The target was catechol 2,3-dioxygenase from Paenibacillus.

Target sequence: MTQTLTGIDHVQLPVSNLEQSIEWYGKMFGCTLLDNYGECAMLKLENGPNLMLWQSNDYSSAHFDKDGETMPVIFFRSNEIDLLARRLEEEQVRIVSFDDGGFAKFLKFYDINDNFIGVLQLAEA

Starting antibody Fv, with heavy (HC) and light (LC) chains each numbered sequentially: VH: QITLKESGPTLVKPTQTLTLTCTFSGFSIDERFISISWIRQPPGKALEWLALILRSGKERNNPSLKSRLTVTKDTSKNQVVLTMTNMDPVDTATYYCARTNNLQYFDYWGQGTLVTVSS VL: DIQMTQSPSSLSTSVGDRVTITCRASQGIYRALAWYQQKPGKAPKLLIYEASKLESGVASRFSGSGSGTDFTFTISSLQPEDVATYFCQQYYNYPYTFGQGTKLEIK

Predicted starting complex, target first:
């Protein structure tokens, strides 16, 4: 069977203020700016696909609903999820949950653009 | 069954300090992502958010009143205390304590206590 | 501060009518908006959060919509027990702010 898709190239998120969001993502997650194209910007993660932020004035956000529950479209991997959770609490980010399922910790929150973000950290073997 | 109740004086003279206590049950303010806010409503007017306290003990105050407000907690007594200095007749209002859950809307409210400030 | 402006300030209508109340934010708040019902002498009661999500135990005739700056609260068929003041609240940023309220009466 021929695979016609070979990988995820990048992930896109809408933002209402591109420069503010680049700064916020750098501060909160440690993302680094690769390129700024004016209406969008590419951010580098340590591993996996890059993250593209798109300027939008529509106040749309990344999420989906499942039986009335808001769900994240994206789950990021972290090795410092407890530090991230503390940082989010200190900045009074709208955190929905921080759960330990034994095999992984799961953190869900809204960023400053109302994108619903999931983060997980696998337990060490 | 989650409940909150405000207690304290109902009459205060101008310049005095108001102290109100919120006593609650059915949850702990040490639970992650729970906070207690103080909110007031002058007679016939809009609600005004005053302050909150987080499980860490960190408080946030309405900037317009920041120098007058202090919020403290006593987790063992299930209490949160609002202190408001230099009361003025314009501060006459019903004062509520309310709980937020994660998304910072107020899912449970106390019944409120009317505080009248007059000489 | 984010200012919340409600319209109308009061409304008188009949049982069974559709009621529409609007709320406008002075800047974008995405979906970080709640609607409350307050009956005379009582504490506010949460009806809707996240602009459109119905709180548990709230009647299905209540609904909300909108995002960004413009929000709508609807009662599909007004009931006698719905006489109250309704107001919106933003929770996108501190300080949290409320609309001035819409007093709903039956006539």
């Amino acid at each position: 069977m021929t695979q016609t898709l070979t990988g995820i190239d990048h992930v896109q998120l809408p933002v209402s203020n591109l420069e503010q969001s680049i700064e916020w993502y750098g501060k909160m997650f440690g993302c680094t700016l690769l390129d700024n194209y004016g209406e969008c910007a590419m951010l580098k993660l340590e591993n996996g696909p890059n993250l593209m932020l798109w300027q939008s004035n529509d106040y749309s956000s990344a999420h989906f609903d499942k039986d009335g529950e808001t769900m994240p479209v994206i789950f990021f991997r972290s090795n410092e999820i407890d530090l991230l959770a503390r940082r989010l609490e200190e900045e009074q980010v709208r955190i929905v949950s921080f759960d330990d399922g034994g095999f992984a910790k799961f953190l869900k929150f809204y960023d400053i653009n109302d994108n619903f973000i999931g983060v997980l950290q696998l337990a060490e073997a | 069954q989650i409940t909150l109740k405000e207690s304290g004086p109902t009459l205060v003279k101008p310049t005095q300090t108001l102290t109100l206590t919120c006593t609650f049950s059915g949850f702990s303010i040490d639970e992650r992502f729970i906070s207690i806010s103080w909110i007031r409503q002058p007679p016939g007017k809009a609600l005004e958010w005053l302050a909150l306290i987080l499980r860490s003990g960190k408080e946030r105050n309405n900037p317009s009143l920041k120098s007058r407000l202090t919020v403290t907690k006593d987790t063992s007594k299930n209490q949160v205390v609002l202190t408001m200095t230099n009361m003025d007749p314009v501060d006459t209002a019903t004062y509520y304590c309310a709980r937020t859950n994660n998304l910072q809307y107020f899912d449970y409210w106390g019944q409120g206590t009317l505080v009248t400030v007059s000489s | 501060d984010i200012q919340m402006t409600q319209s109308p300030s009061s409304l008188s209508t009949s049982v069974g009518d559709r009621v529409t109340i609007t709320c406008r934010a002075s800047q974008g708040i995405y979906r970080a908006l709640a609607w409350y019902q307050q009956k005379p002498g009582k504490a506010p009661k949460l009806l809707i959060y996240e602009a459109s999500k119905l709180e548990s135990g709230v009647a299905s005739r209540f609904s909300g919509s909108g995002s960004g700056t413009d929000f709508t609260f609807t009662i599909s068929s007004l009931q006698p027990e719905d006489v109250a003041t309704y107001f919106c609240q933003q929770y996108y940023n501190y300080p949290y702010t409320f609309g001035q309220g819409t007093k709903l009466e039956i006539k």

All structures and mutation effects were inferred from computed predictions of the interface, not measured.

## Variant 1

HC N102→Q + LC Y30→L changed two hydrogen-bonding residues. HC N102 had bonded to the backbone of target V96, and LC Y30 to target S16 and N113. Of the two designs, the predicted better binder was by far the starting one, which remained the baseline. The variant could not be placed reliably, leaving the cause unclear, although leucine lacks tyrosine's hydroxyl.

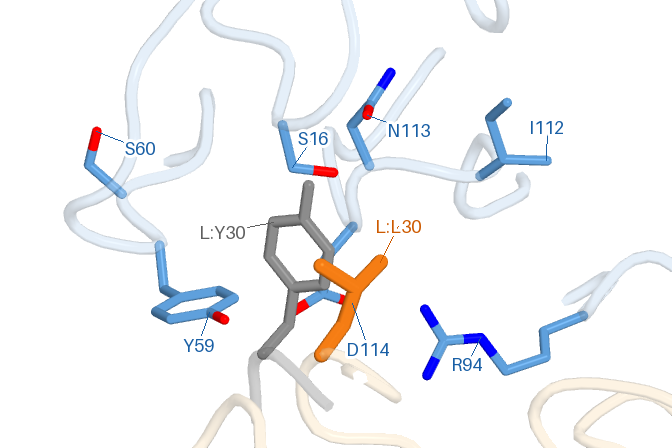
LC Y30→L, with the old side chain gray, the new one orange, and target residues including S16, Y59 and N113 blue. Throughout, dashed lines are the polar contacts of just the one model drawn; the text follows the consensus of the predictions, so the two can differ.

## Variant 2

HC Q104→L + LC A32→P altered two neighbors of target R94, which the glutamine lay against and the alanine grazed. Under these mutations, predicted binding was far better, and the variant became the baseline. HC L104 spread across target Q92, V93 and R94, while LC P32 pressed on R94. Fuller packing plausibly outweighed a lost salt bridge between HC R32 and target E89, though neither mutation was tested alone.

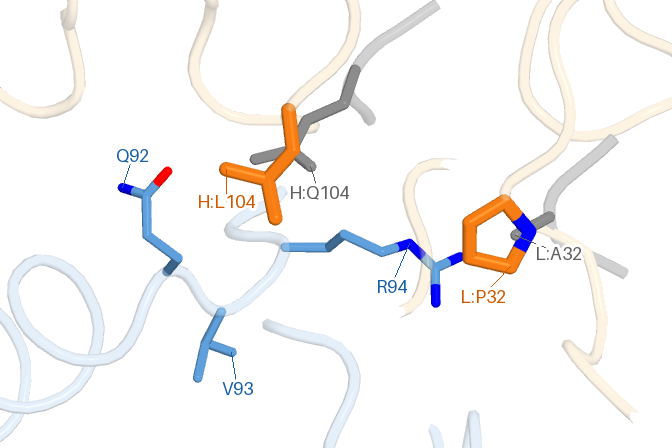
HC Q104→L + LC A32→P beside target Q92, V93 and R94.

## Variant 3

HC L54→F + LC E50→A replaced a leucine resting on target E90 and Q92 and a glutamate paired with target R94. The modelled complex was much looser than the baseline's. No dependable structure emerged; crowding by the ring or loss of the salt bridge could have been responsible.

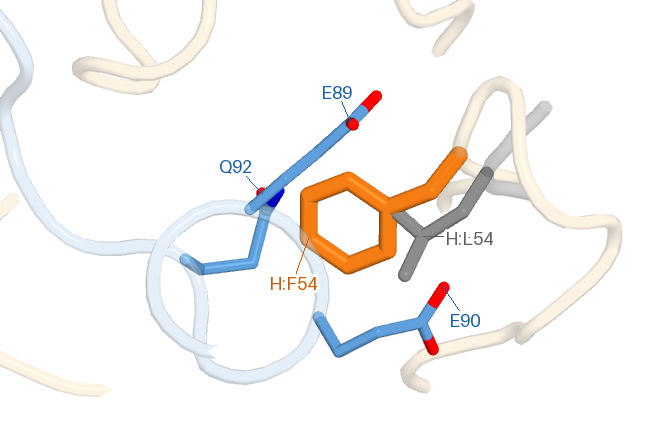
HC L54→F, overlaid on the baseline pose, near target E89, E90 and Q92.

## Variant 4

HC D30→N + HC E31→Q neutralized two acids with no lasting target contact. Neither design was predicted to bind appreciably better, so the baseline stayed. The amides also remained clear of the target, which probably explains the indifference.

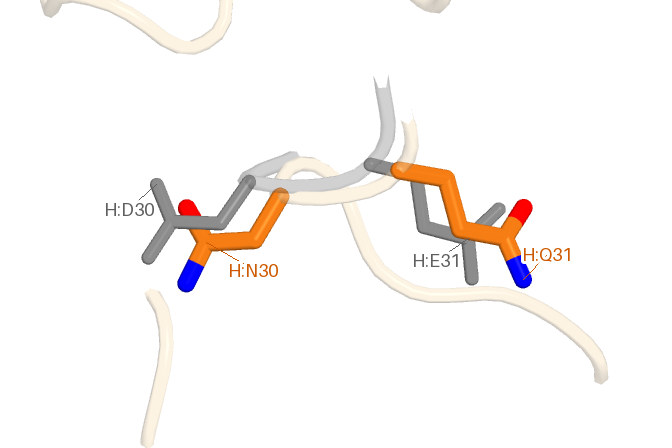
HC D30→N + HC E31→Q, with no target residue close enough to draw.

## Variant 5

HC E31→Q + HC T100→V likewise involved residues without a steady hold on the target. Predicted binding was better, and both mutations entered the baseline. Neither new residue engaged the target, so contacts did not explain the gain. Variant 4 hinted that the valine mattered more, without isolating it.

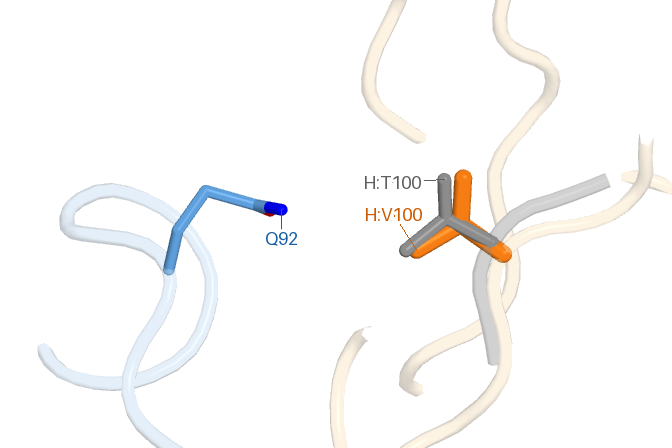
HC T100→V near target Q92.

## Variant 6

LC P32→A + LC Y94→L reverted the proline against target R94 and replaced the ring against target Q92. The resulting complex was expected to be much looser. Both replacements kept those partners, but HC L104 lost target V93, and HC F33 lost its backbone hydrogen bond to target E89. The original pair may have helped seat the heavy chain.

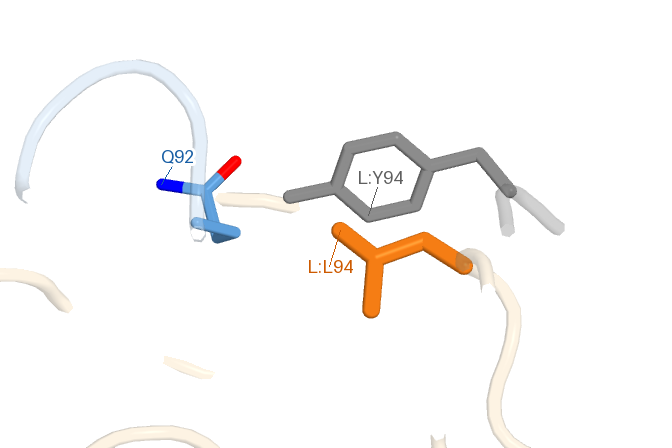
LC Y94→L beside target Q92.

## Variant 7

LC Y30→H + LC Y92→Q exchanged two tyrosines, the first touching target S16, Y59, N113 and D114, the second target I112. Predictions favored neither design, and the baseline was kept. Histidine preserved hydrogen bonding and most packing, suggesting that another polar ring could serve. LC Q92 let go of the target, so that contact appeared dispensable here.

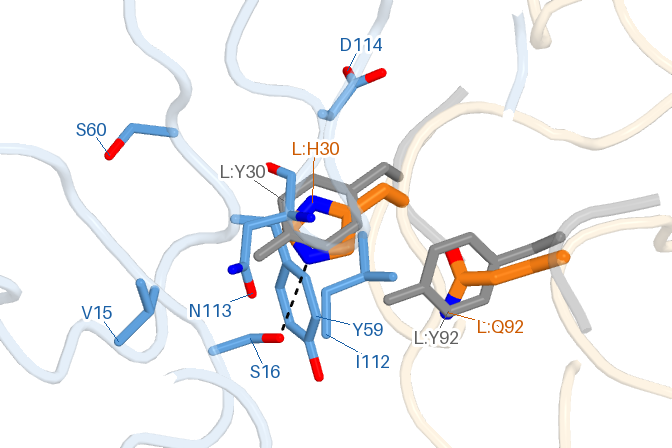
LC Y30→H + LC Y92→Q among target S16, Y59, I112, N113 and D114.

## Variant 8

HC S56→Y + LC Y96→A replaced a serine hydrogen-bonded to target E90 and a tyrosine skimming target Q92. Under this pair, computed binding was far worse. Neither replacement held the target, and HC F33 and HC L54 lost target E89 and E90, respectively. Added bulk or a new cavity may have unseated the binder from that helix.

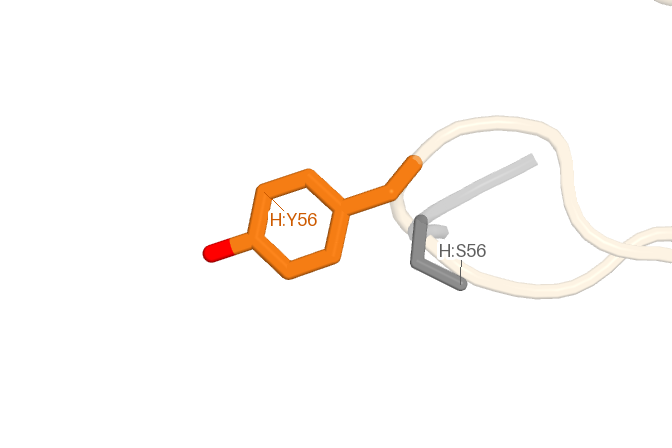
HC S56→Y, with the baseline laid onto the new pose and no target residue close enough to draw.

## Variant 9

HC K58→R + HC N102→L changed a lysine brushing target E90 and an asparagine now hydrogen-bonded to the backbone of target I95. The predicted complex was far looser, and its geometry was uncertain. Like variant 1, it suggested a need for asparagine's short polar side chain, though both variants carried another mutation.

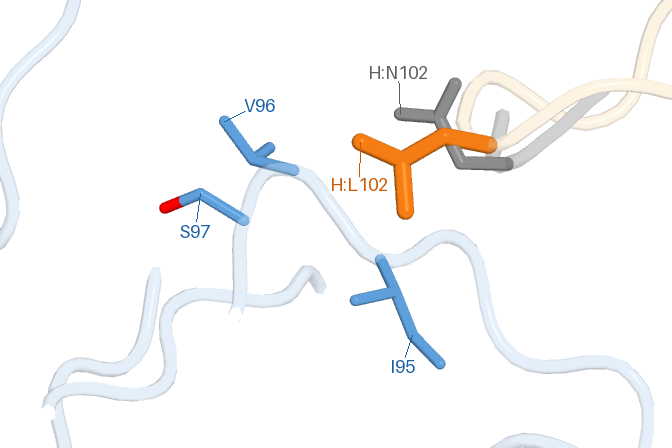
HC N102→L, overlaid on the baseline pose, near target I95, V96 and S97.

## Variant 10

HC L54→I + HC L104→G altered one leucine on target E90 and Q92 and another spanning target Q92 to R94. Of the two designs, the baseline was the better predicted binder. Isoleucine kept the same partners while glycine kept none, making the missing side chain the likelier cause.

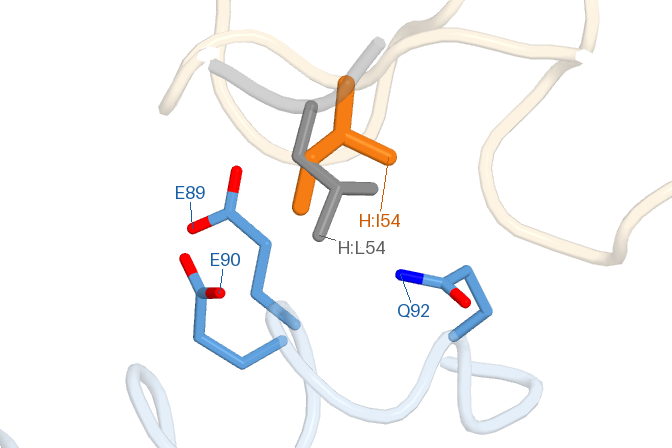
HC L54→I beside target E89, E90 and Q92.

## Variant 11

HC L104→I + LC Y91→F changed the leucine along target Q92 to R94 and a tyrosine just reaching R94. Modelled binding was far worse. Neither new residue maintained contact. Isoleucine branches nearer the backbone and may have fitted poorly, but the lost tyrosine hydroxyl could also have mattered.

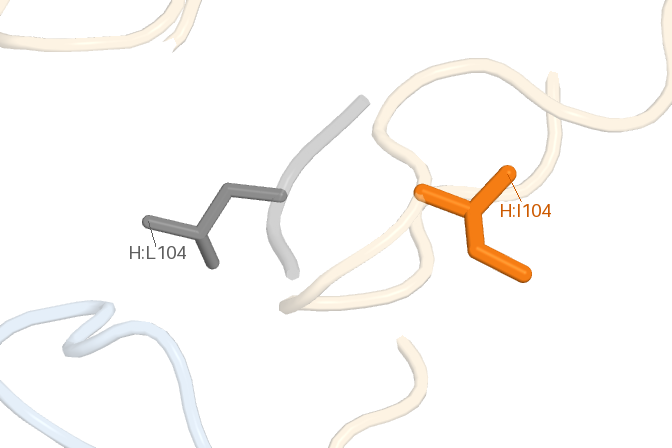
HC L104→I, with the baseline laid onto the new pose and no target residue within drawing range.

## Variant 12

LC Y30→V + LC P32→R replaced the tyrosine bonded to target S16 and N113 and the proline against target R94. The complex was predicted to be much looser. Valine kept some packing but no hydrogen bonds. Arginine paired with target D114 yet brought positive charge close to R94, so repulsion and lost bonds probably outweighed the new salt bridge.

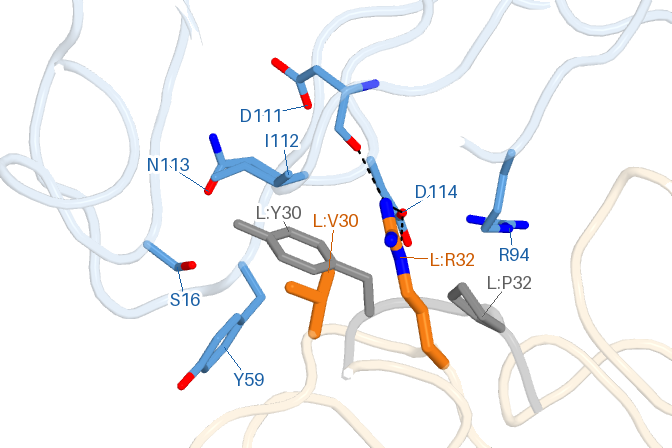
LC Y30→V + LC P32→R among target S16, Y59, R94, N113 and D114.

## Variant 13

HC L104→G + LC Y94→L altered two residues meeting at target Q92. The baseline was by far the stronger predicted binder. The variant had no trustworthy placement, but both mutations had appeared in earlier setbacks, consistent with a need for packing around Q92.

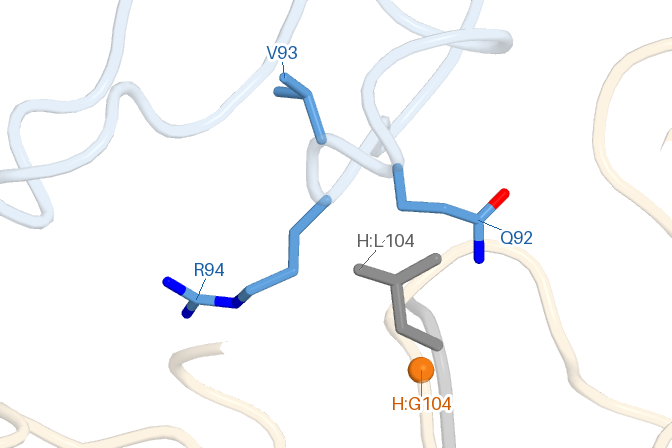
HC L104→G, overlaid on the baseline pose, near target Q92, V93 and R94.

## Variant 14

HC R32→P + LC P95→L replaced an arginine lying on target F98 and a proline without sustained target contact. Under these mutations, predicted binding was better, and both joined the baseline. HC P32 only grazed target E89, LC L95 stayed unengaged, and HC R60 gained a hydrogen bond to target Q92. Since proline restricts the backbone, altered loop shapes were a plausible explanation.

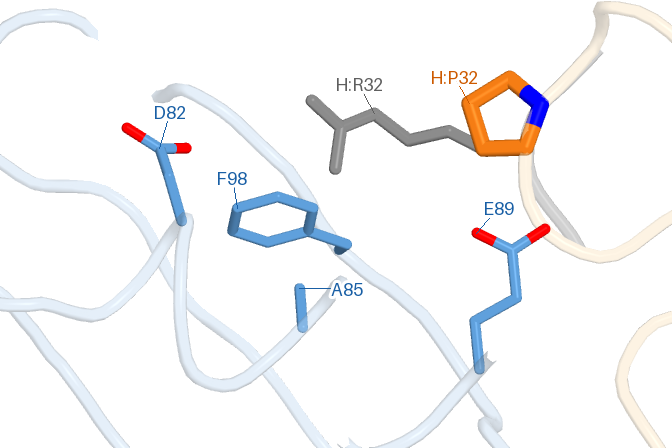
HC R32→P near target D82, A85, E89 and F98.

## Variant 15

HC N102→A + LC R31→V removed the asparagine bonded to target I95 and an arginine engaging target Y110 and D114. The computed complex was far looser. Alanine retained the backbone-to-backbone bond but lost the side-chain one, while valine touched only target R94. Losing these polar contacts, including the D114 salt bridge, probably cost more than relieving repulsion near R94 repaid.

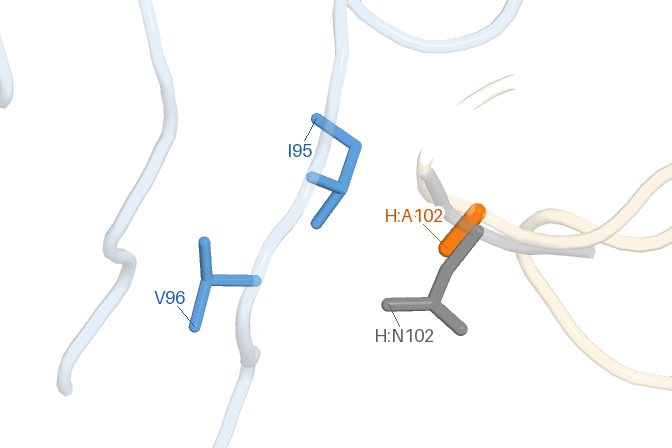
HC N102→A beside target I95 and V96.

## Variant 16

HC F33→L + LC Y30→D removed one ring from target E89, I95 and F98 and another from target S16, Y59, N113 and D114. Predictions favored the baseline by a wide margin. No reliable arrangement was found, so reduced packing and repulsion between aspartate and target D114 remained conjectures.

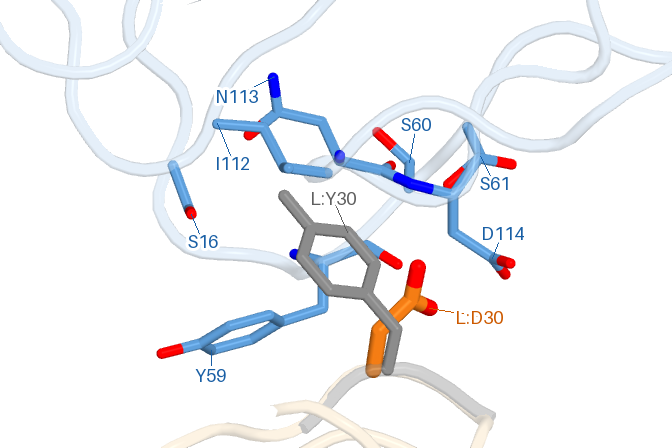
LC Y30→D, overlaid on the baseline pose, near target S16, Y59, N113 and D114.

## The resulting design

The best design was variant 14, predicted to bind far better than the start. It carried HC E31→Q + HC R32→P + HC T100→V + HC Q104→L + LC A32→P + LC P95→L.

Final sequence: VH: QITLKESGPTLVKPTQTLTLTCTFSGFSIDQPFISISWIRQPPGKALEWLALILRSGKERNNPSLKSRLTVTKDTSKNQVVLTMTNMDPVDTATYYCARVNNLLYFDYWGQGTLVTVSS VL: DIQMTQSPSSLSTSVGDRVTITCRASQGIYRPLAWYQQKPGKAPKLLIYEASKLESGVASRFSGSGSGTDFTFTISSLQPEDVATYFCQQYYNYLYTFGQGTKLEIK

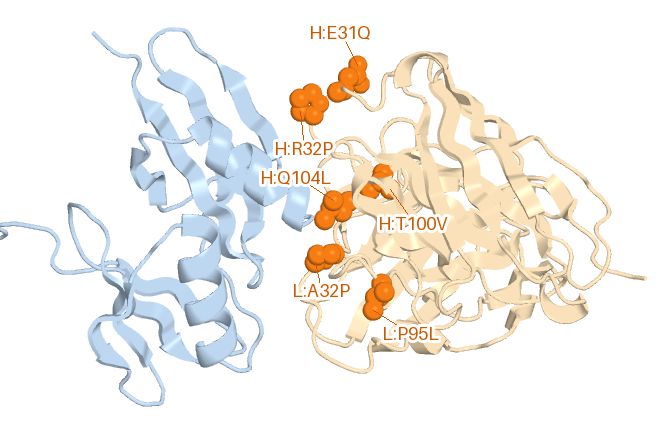
The whole final complex, with the target pale blue, the binder pale orange, and side chains that differ from the start as orange spheres.

The predictions favored close packing on the target's Q92 to R94 loop, with leucine at HC 104, proline at LC 32, tyrosine at LC 94, and an acid at LC 50 opposite R94. Along the helix bearing target E89 and E90, the favored design had an aromatic at HC 33, an aliphatic at HC 54, arginine at HC 55 and a small hydrogen-bonding residue at HC 56. Elsewhere, they favored asparagine at HC 102 against the target backbone, a polar ring at LC 30, and arginine at LC 31 facing target Y110 and D114.

Because mutations came in pairs, these preferences remained inferences. The predictions argued against shrinking or rebranching HC L104, placing large rings at HC 54 or HC 56, removing the ring at LC 30, and adding positive charge at LC 32 beside target R94.